# Reading a nanobody's interface with a sigma factor

The starting design was a 122-residue nanobody set against a mostly helical surface of an RNA polymerase sigma-70 factor (Sigma-E family) from Propionibacteriales. All structures and outcomes here were computed predictions, and no binding was measured.

Target sequence: MDDFSEYVTARWPTLVRAAVLLGCTPPEAEDLVQTTLERCLLKWHRVRAAEDRDAYVHRILVNCFRSSRRRRWRGELPSDSLPESAGGDQTAGVDDTDAVMRALDRLPDDQRTAVVLRYYAHLNEQQMASALGVAAGTVKSRLSRAVKALAQDPHLAELRETR

Starting nanobody: EVQVVESGGGLVQPGGSLRLSCAASGFTFNSYNMFMGWYRQAPGNQHERVAIITSRGNTDYPDSVKGRFTISRDNAKNTGYLQMNSLKSEDTAVYYCATYILRFGSPIKDYWGQGTQVTVSS

Predicted structure:
């Protein structure tokens, strides 16, 4: 009915997945996405008017993510080492998603964030530079290193060979 | 069941004031992360949001009403308000209260009232 509610219904799973790919646990990801959408709802007229609505929303998501990590770093909560639910869902040959997620986990945080923004949030390099607060050259170097590391990742290289 | 009911509309002269009320039932403002918005729709137009207030009290308004309209909420009464001052003929519309419940782990639920008519007539 309301176009904000329609947007959220359509995008919630995708936004939560992006937050997980950024490095959130599932509960952290849902909390982050809720915070992101609260900010979007407050300023919905700006979000509606954006030429790329999804890119604008993902920029807010990344800003919220970076803010939460800065607070954790300064707040000194030992939550970054939470014993995850060892779900034990090791389903052999399940899908390429697990291999990609494990490869992303092996990347340094700045490289993982660059991959998520570029390839999952569809930001161009200039948008990424603005969202991350770095020079465009830094964005290019982070993407280059991340793509190189992913290309050399044993699990991803194995999948490409079987294709 | 969640219900939202608007009241306070009416006929007013240009330059006048009205205060709209939005009464919610079936949930409490304190129990959820809940936003309240006021929308208006004139005949032949799409609805336009004229005010929003967050659970923490942050507000936003479009330029067309900024400085003239003030949204507020009284959580103890489960009621939100829209104070409309310096009304213009362009403000003539049906005004709707919308509530948004943002719960962790759930799609957003939005609830709308039936509307209250505001007519600004010279």

Numbering runs sequentially along each chain, not by an antibody scheme. The binder's CDR1 met target Glu38 and Leu41, while CDR2 covered Leu41, Leu42 and Lys43. CDR3 reached from target Asp2, Phe4, Ser5 and Val8 across to Glu30, Asp31 and Gln34. Each candidate was built from, and compared with, the best design so far, called the incumbent.

## Around target Glu38 and the N-terminus

In Asn33Ser/Asp60Ala, the binder gave up a CDR1 asparagine hydrogen-bonded to target Glu38 and a CDR2 aspartate salt-bridged to Lys43. Following these substitutions, it was predicted to bind far less tightly. No reliable pose emerged. Alanine cannot form a salt bridge, but either change could have been responsible.

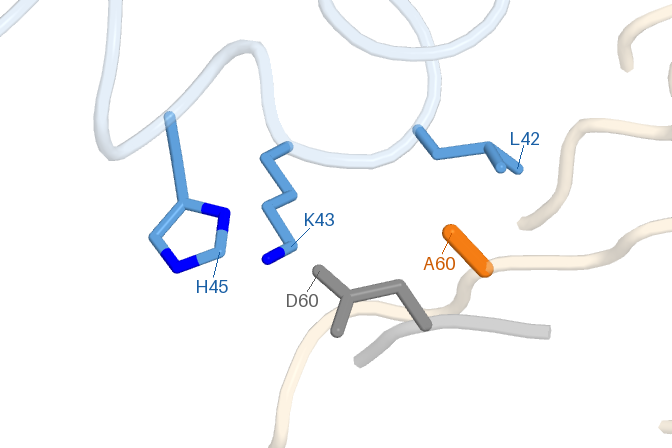
Asp60Ala, with the old side chain gray, the new one orange, and target Leu42, Lys43 and His45 blue. Throughout, dashed lines are the polar contacts of just the one model drawn; only those that persist from model to model count as bonds in the text.

Phe35Val/Asp110Glu replaced a CDR1 ring lying against target Glu38 and Leu41 and a CDR3 aspartate hydrogen-bonded to Ser5. This candidate's predicted affinity rose, making it the incumbent. Val35 kept both partners, Glu110 met target Met1, and the binder's Ser55 backbone gained a hydrogen bond to Glu38. The smaller valine may have let neighboring loops settle.

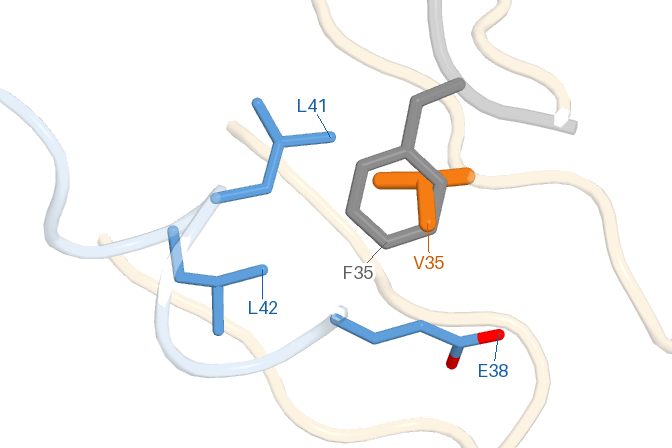
Phe35Val beside target Glu38, Leu41 and Leu42.

Ile108Val trimmed a CDR3 residue that touched target Phe4 and Ser5 and made a backbone hydrogen bond to Ser5. It made modelled binding stronger and was kept. Valine had the same contacts, so they did not explain the gain.

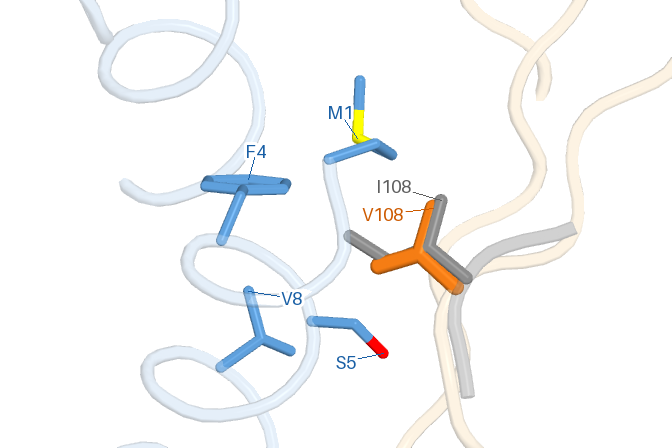
Ile108Val near target Met1, Phe4, Ser5 and Val8.

## CDR2 and the middle of CDR3

Arg56Gly removed a CDR2 side chain that formed a salt bridge with target Asp31 but lay near Arg71. Predicted binding stayed about level, and the incumbent remained. Glycine only grazed target Glu38. Losing an attraction and a repulsion together may have balanced out.

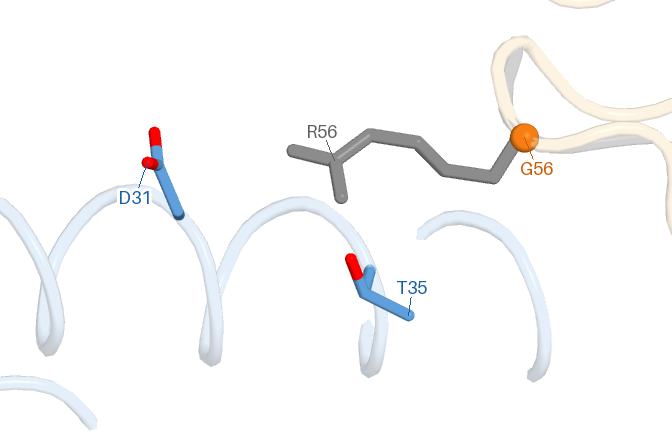
Arg56Gly with target Asp31 and Thr35.

Leu102Val/Arg103Phe altered CDR3, where the leucine nestled among target Phe4, Trp12, Leu37 and Glu38 and the arginine brushed Trp12. The pair was a large predicted loss for binding. Val102 contacted Gln34 and Glu38 but none of the three hydrophobic partners, a plausible cost. Phe103 scarcely reached Gln34, and its share was unknown.

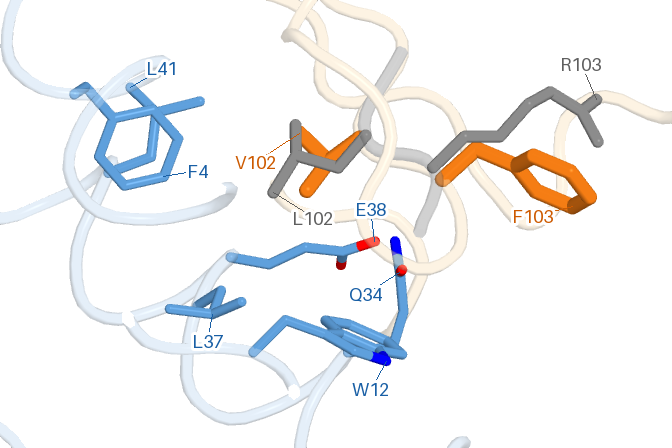
Leu102Val/Arg103Phe among target Phe4, Trp12, Gln34, Leu37 and Glu38.

Leu102Tyr/Glu110Phe changed the same leucine and the CDR3 glutamate resting on target Met1. With both substitutions, the nanobody was expected to bind much less tightly. It could not be placed with confidence. Burying a tyrosine hydroxyl may have been costly, although Phe110 could equally have been the cause.

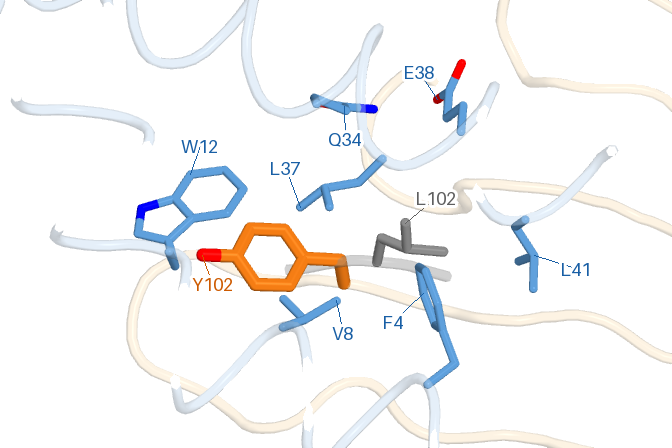
Leu102Tyr among target Phe4, Val8, Trp12, Leu37 and Leu41.

Asn58Ile/Leu102Arg again replaced that leucine, along with a CDR2 asparagine hydrogen-bonded to target Arg39. Computed affinity sank below the incumbent's. In a shifted pose, Ile58 lay against target Leu42, while Arg102 touched Trp12, paired with Glu30 and hydrogen-bonded to Gln34. These contacts apparently did not repay the lost hydrophobic packing and CDR2 hydrogen bonds.

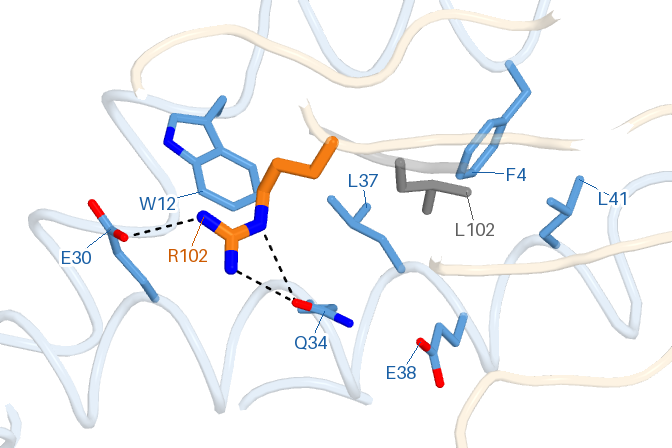
Leu102Arg with target Phe4, Trp12, Glu30, Gln34 and Leu37.

Arg56Lys/Arg103Ile exchanged two binder arginines, one paired with target Asp31 and one skimming Trp12. It made little difference to predicted binding and was not adopted. Lysine preserved the salt bridge and isoleucine still skimmed Trp12, which probably explained the tie.

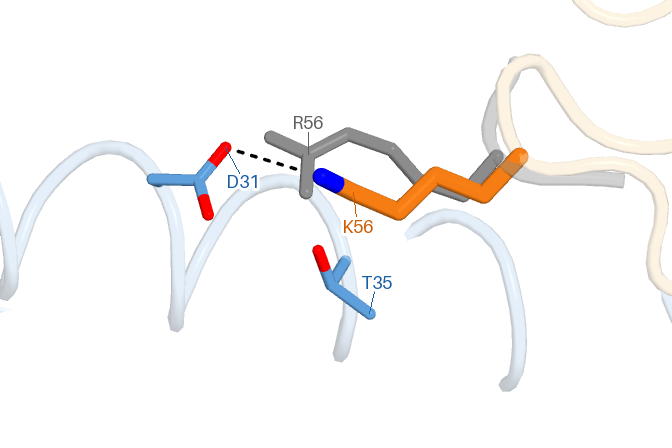
Arg56Lys beside target Asp31 and Thr35.

Ser55Asn/Arg56Tyr changed the CDR2 serine whose backbone and side chain both hydrogen-bonded to target Glu38, plus the arginine paired with Asp31. Modelled binding dropped sharply. Both new residues merely brushed Glu38. Since glycine had been tolerated at 56, the lost serine bonds were the likelier cause, though tyrosine's bulk could have contributed.

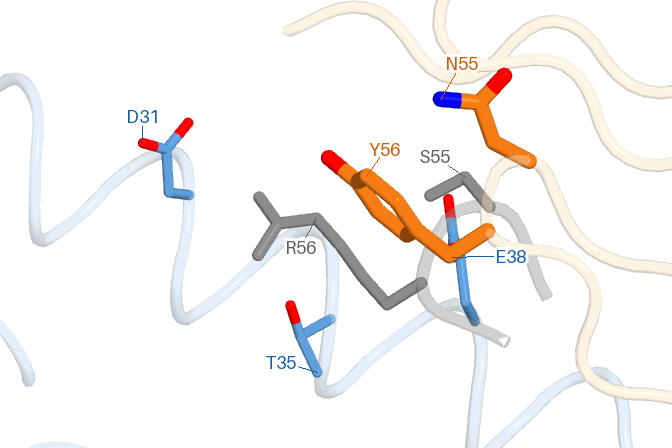
Ser55Asn/Arg56Tyr near target Asp31, Thr35 and Glu38.

## Facing the target's acidic residues

Asn33Arg lengthened a CDR1 residue that by then only grazed target Gln34 and Glu38. It was a predicted gain for binding and joined the incumbent. The pose shifted, and Arg33 formed salt bridges with target Asp31 and Glu38 and hydrogen bonds to Gln34, Thr35 and the Asp31 backbone. A long, positive side chain seemed to suit this acidic stretch.

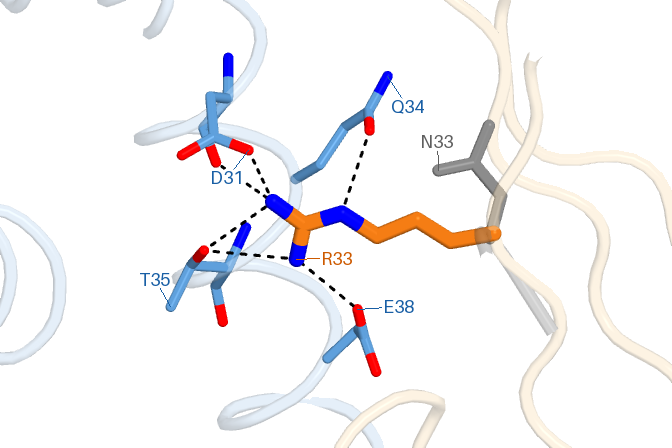
Asn33Arg with target Asp31, Gln34, Thr35 and Glu38.

Tyr100Arg replaced a CDR3 ring resting on target Leu41. After this substitution, the nanobody was predicted to bind less tightly. Arg100 still touched Leu41 and added a salt bridge to Asp2, but binder Leu102 and Arg103 lost contacts with Gln34. Disturbing the loop may have outweighed the new charge pair.

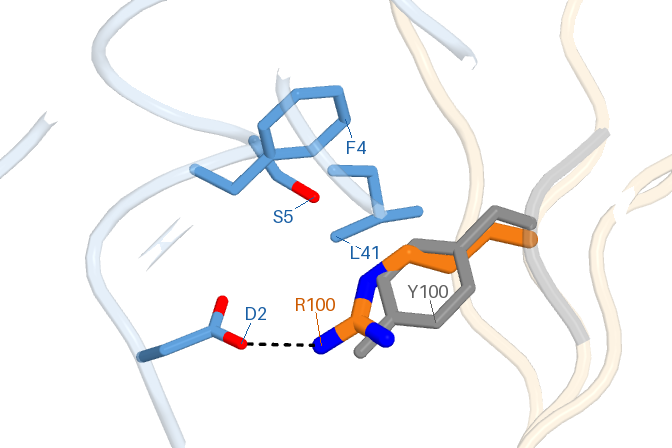
Tyr100Arg near target Asp2, Phe4, Ser5 and Leu41.

Thr54Lys changed a CDR2 threonine tucked against target Glu38 and Leu42. The candidate's expected affinity fell far below the incumbent's. No dependable pose was found. Despite the nearby negative charge, there may have been no room for lysine.

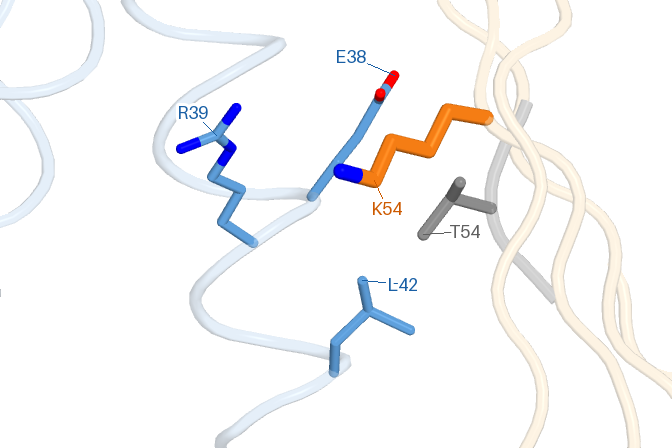
Thr54Lys beside target Glu38, Arg39 and Leu42.

Ser55Trp/Gly105Tyr enlarged the serine holding target Glu38 and a CDR3 glycine whose backbone hydrogen-bonded to Glu30. It made computed binding much weaker. Trp55 lay on Glu38 without hydrogen bonds, Tyr105 hardly touched Trp12, and binder Arg33 lost its bridge to Glu38. Either bulky ring could have disrupted this polar network.

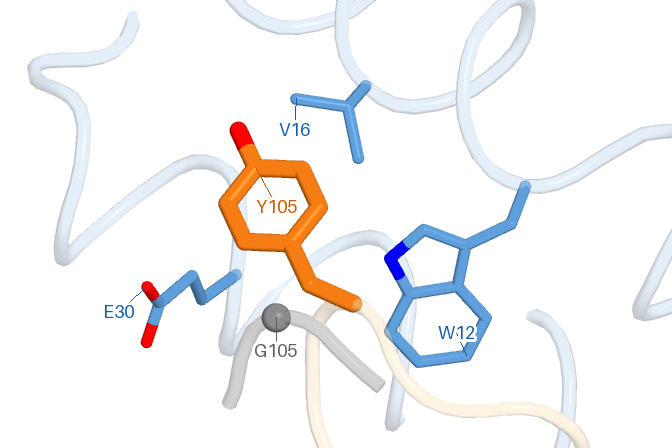
Gly105Tyr with target Trp12, Val16 and Glu30.

## CDR1 and CDR3 around target Gln34

Ile101Leu/Leu102Phe changed a CDR3 isoleucine with no lasting target contact and a leucine that now touched only Gln34. Predicted binding held roughly level, so the incumbent stayed. Leu101 found no steady partner, while Phe102 reached target Phe4 and Leu37 as well as Gln34. The wider contact brought no evident benefit.

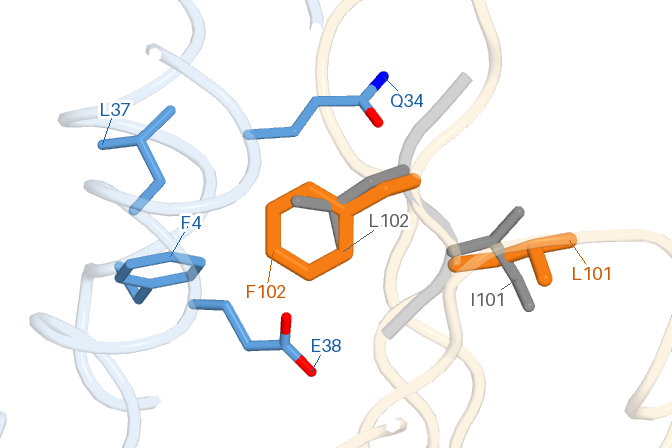
Ile101Leu/Leu102Phe near target Phe4, Gln34, Leu37 and Glu38.

Arg33Asn/Leu102Phe combined the same leucine replacement with removal of the arginine bridging target Asp31 and Glu38. This was a modelled gain for binding, and both substitutions were kept. Asn33 only brushed Gln34, and Phe102 lay against Phe4, Gln34 and Glu38. Binder Arg103 now rested on target Trp12 and formed salt bridges with Glu30 and Asp31. It may have taken over Arg33's role, suggesting that a residue's value depended on its neighbors.

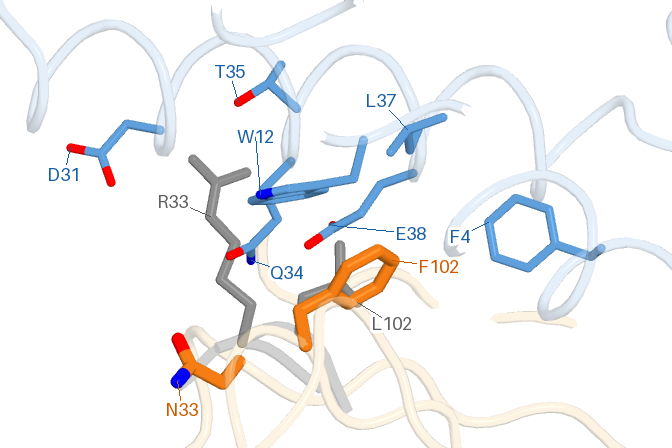
Arg33Asn/Leu102Phe among target Phe4, Trp12, Asp31, Gln34 and Glu38.

Val35Phe/Arg103Thr replaced that CDR3 arginine and the CDR1 valine lying on target Glu38 and Leu41. With these changes, the nanobody was predicted to bind far less tightly. Thr103 only grazed Gln34. Phe35 kept the valine's partners, but binder Ser55 lost its backbone bond to Glu38. Lost salt bridges and renewed crowding were both plausible causes.

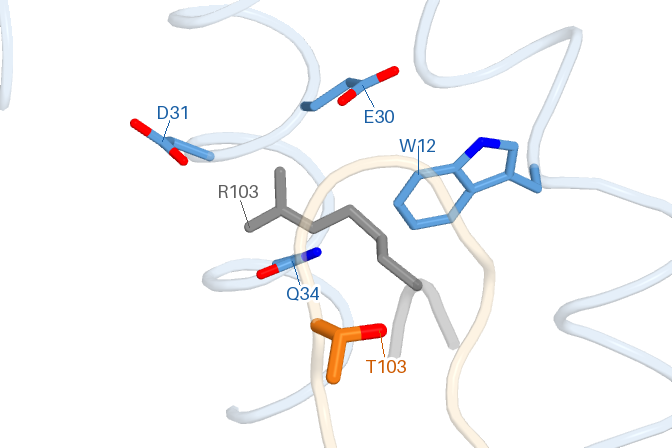
Arg103Thr beside target Trp12, Glu30, Asp31 and Gln34.

## The whole interface

The best design carried Phe35Val/Leu102Phe/Ile108Val/Asp110Glu, with position 33 back to asparagine. It had a confidently modelled interface and was predicted to bind far better than the start.

Final nanobody: EVQVVESGGGLVQPGGSLRLSCAASGFTFNSYNMVMGWYRQAPGNQHERVAIITSRGNTDYPDSVKGRFTISRDNAKNTGYLQMNSLKSEDTAVYYCATYIFRFGSPVKEYWGQGTQVTVSS

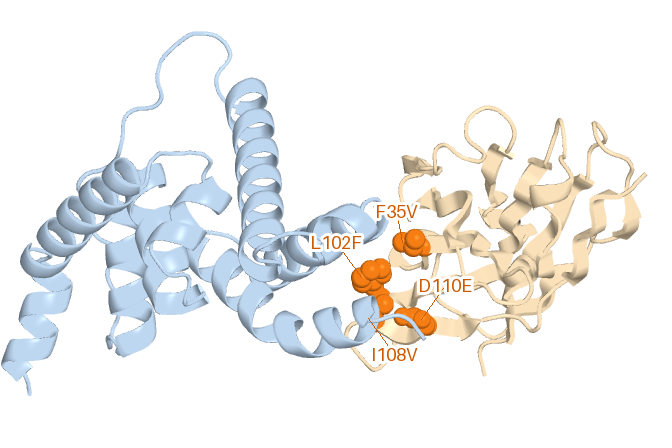
The final complex, with the target pale blue, the binder pale orange, and side chains that differ from the start as orange spheres.

The predictions favored a binder that covered the target's hydrophobic Phe4, Leu41 and Leu42. Compact Val35, Ile52 and Thr54 and aromatic Tyr100 and Phe102 did this, while valine was preferred to isoleucine at 108, beside target Ser5 and Val8.

Around that patch, they favored well-placed polar partners: a small Ser55 hydrogen-bonding to target Glu38, Asp60 paired with Lys43, and an arginine reaching the acidic surface around Asp31, from position 103 in the best design. Framework Arg49, which like Ile52 was never varied, hydrogen-bonded to the backbone of target Leu41 and Leu42. Binder position 56 tolerated glycine or lysine.

The predictions disfavored lysine at 54 and arginine at 100, so a nearby acidic residue did not by itself justify a positive charge. Larger residues at 55, valine, tyrosine or arginine at 102, and removal of Arg103 once it had formed salt bridges also looked unfavorable, though each was seen only alongside another substitution.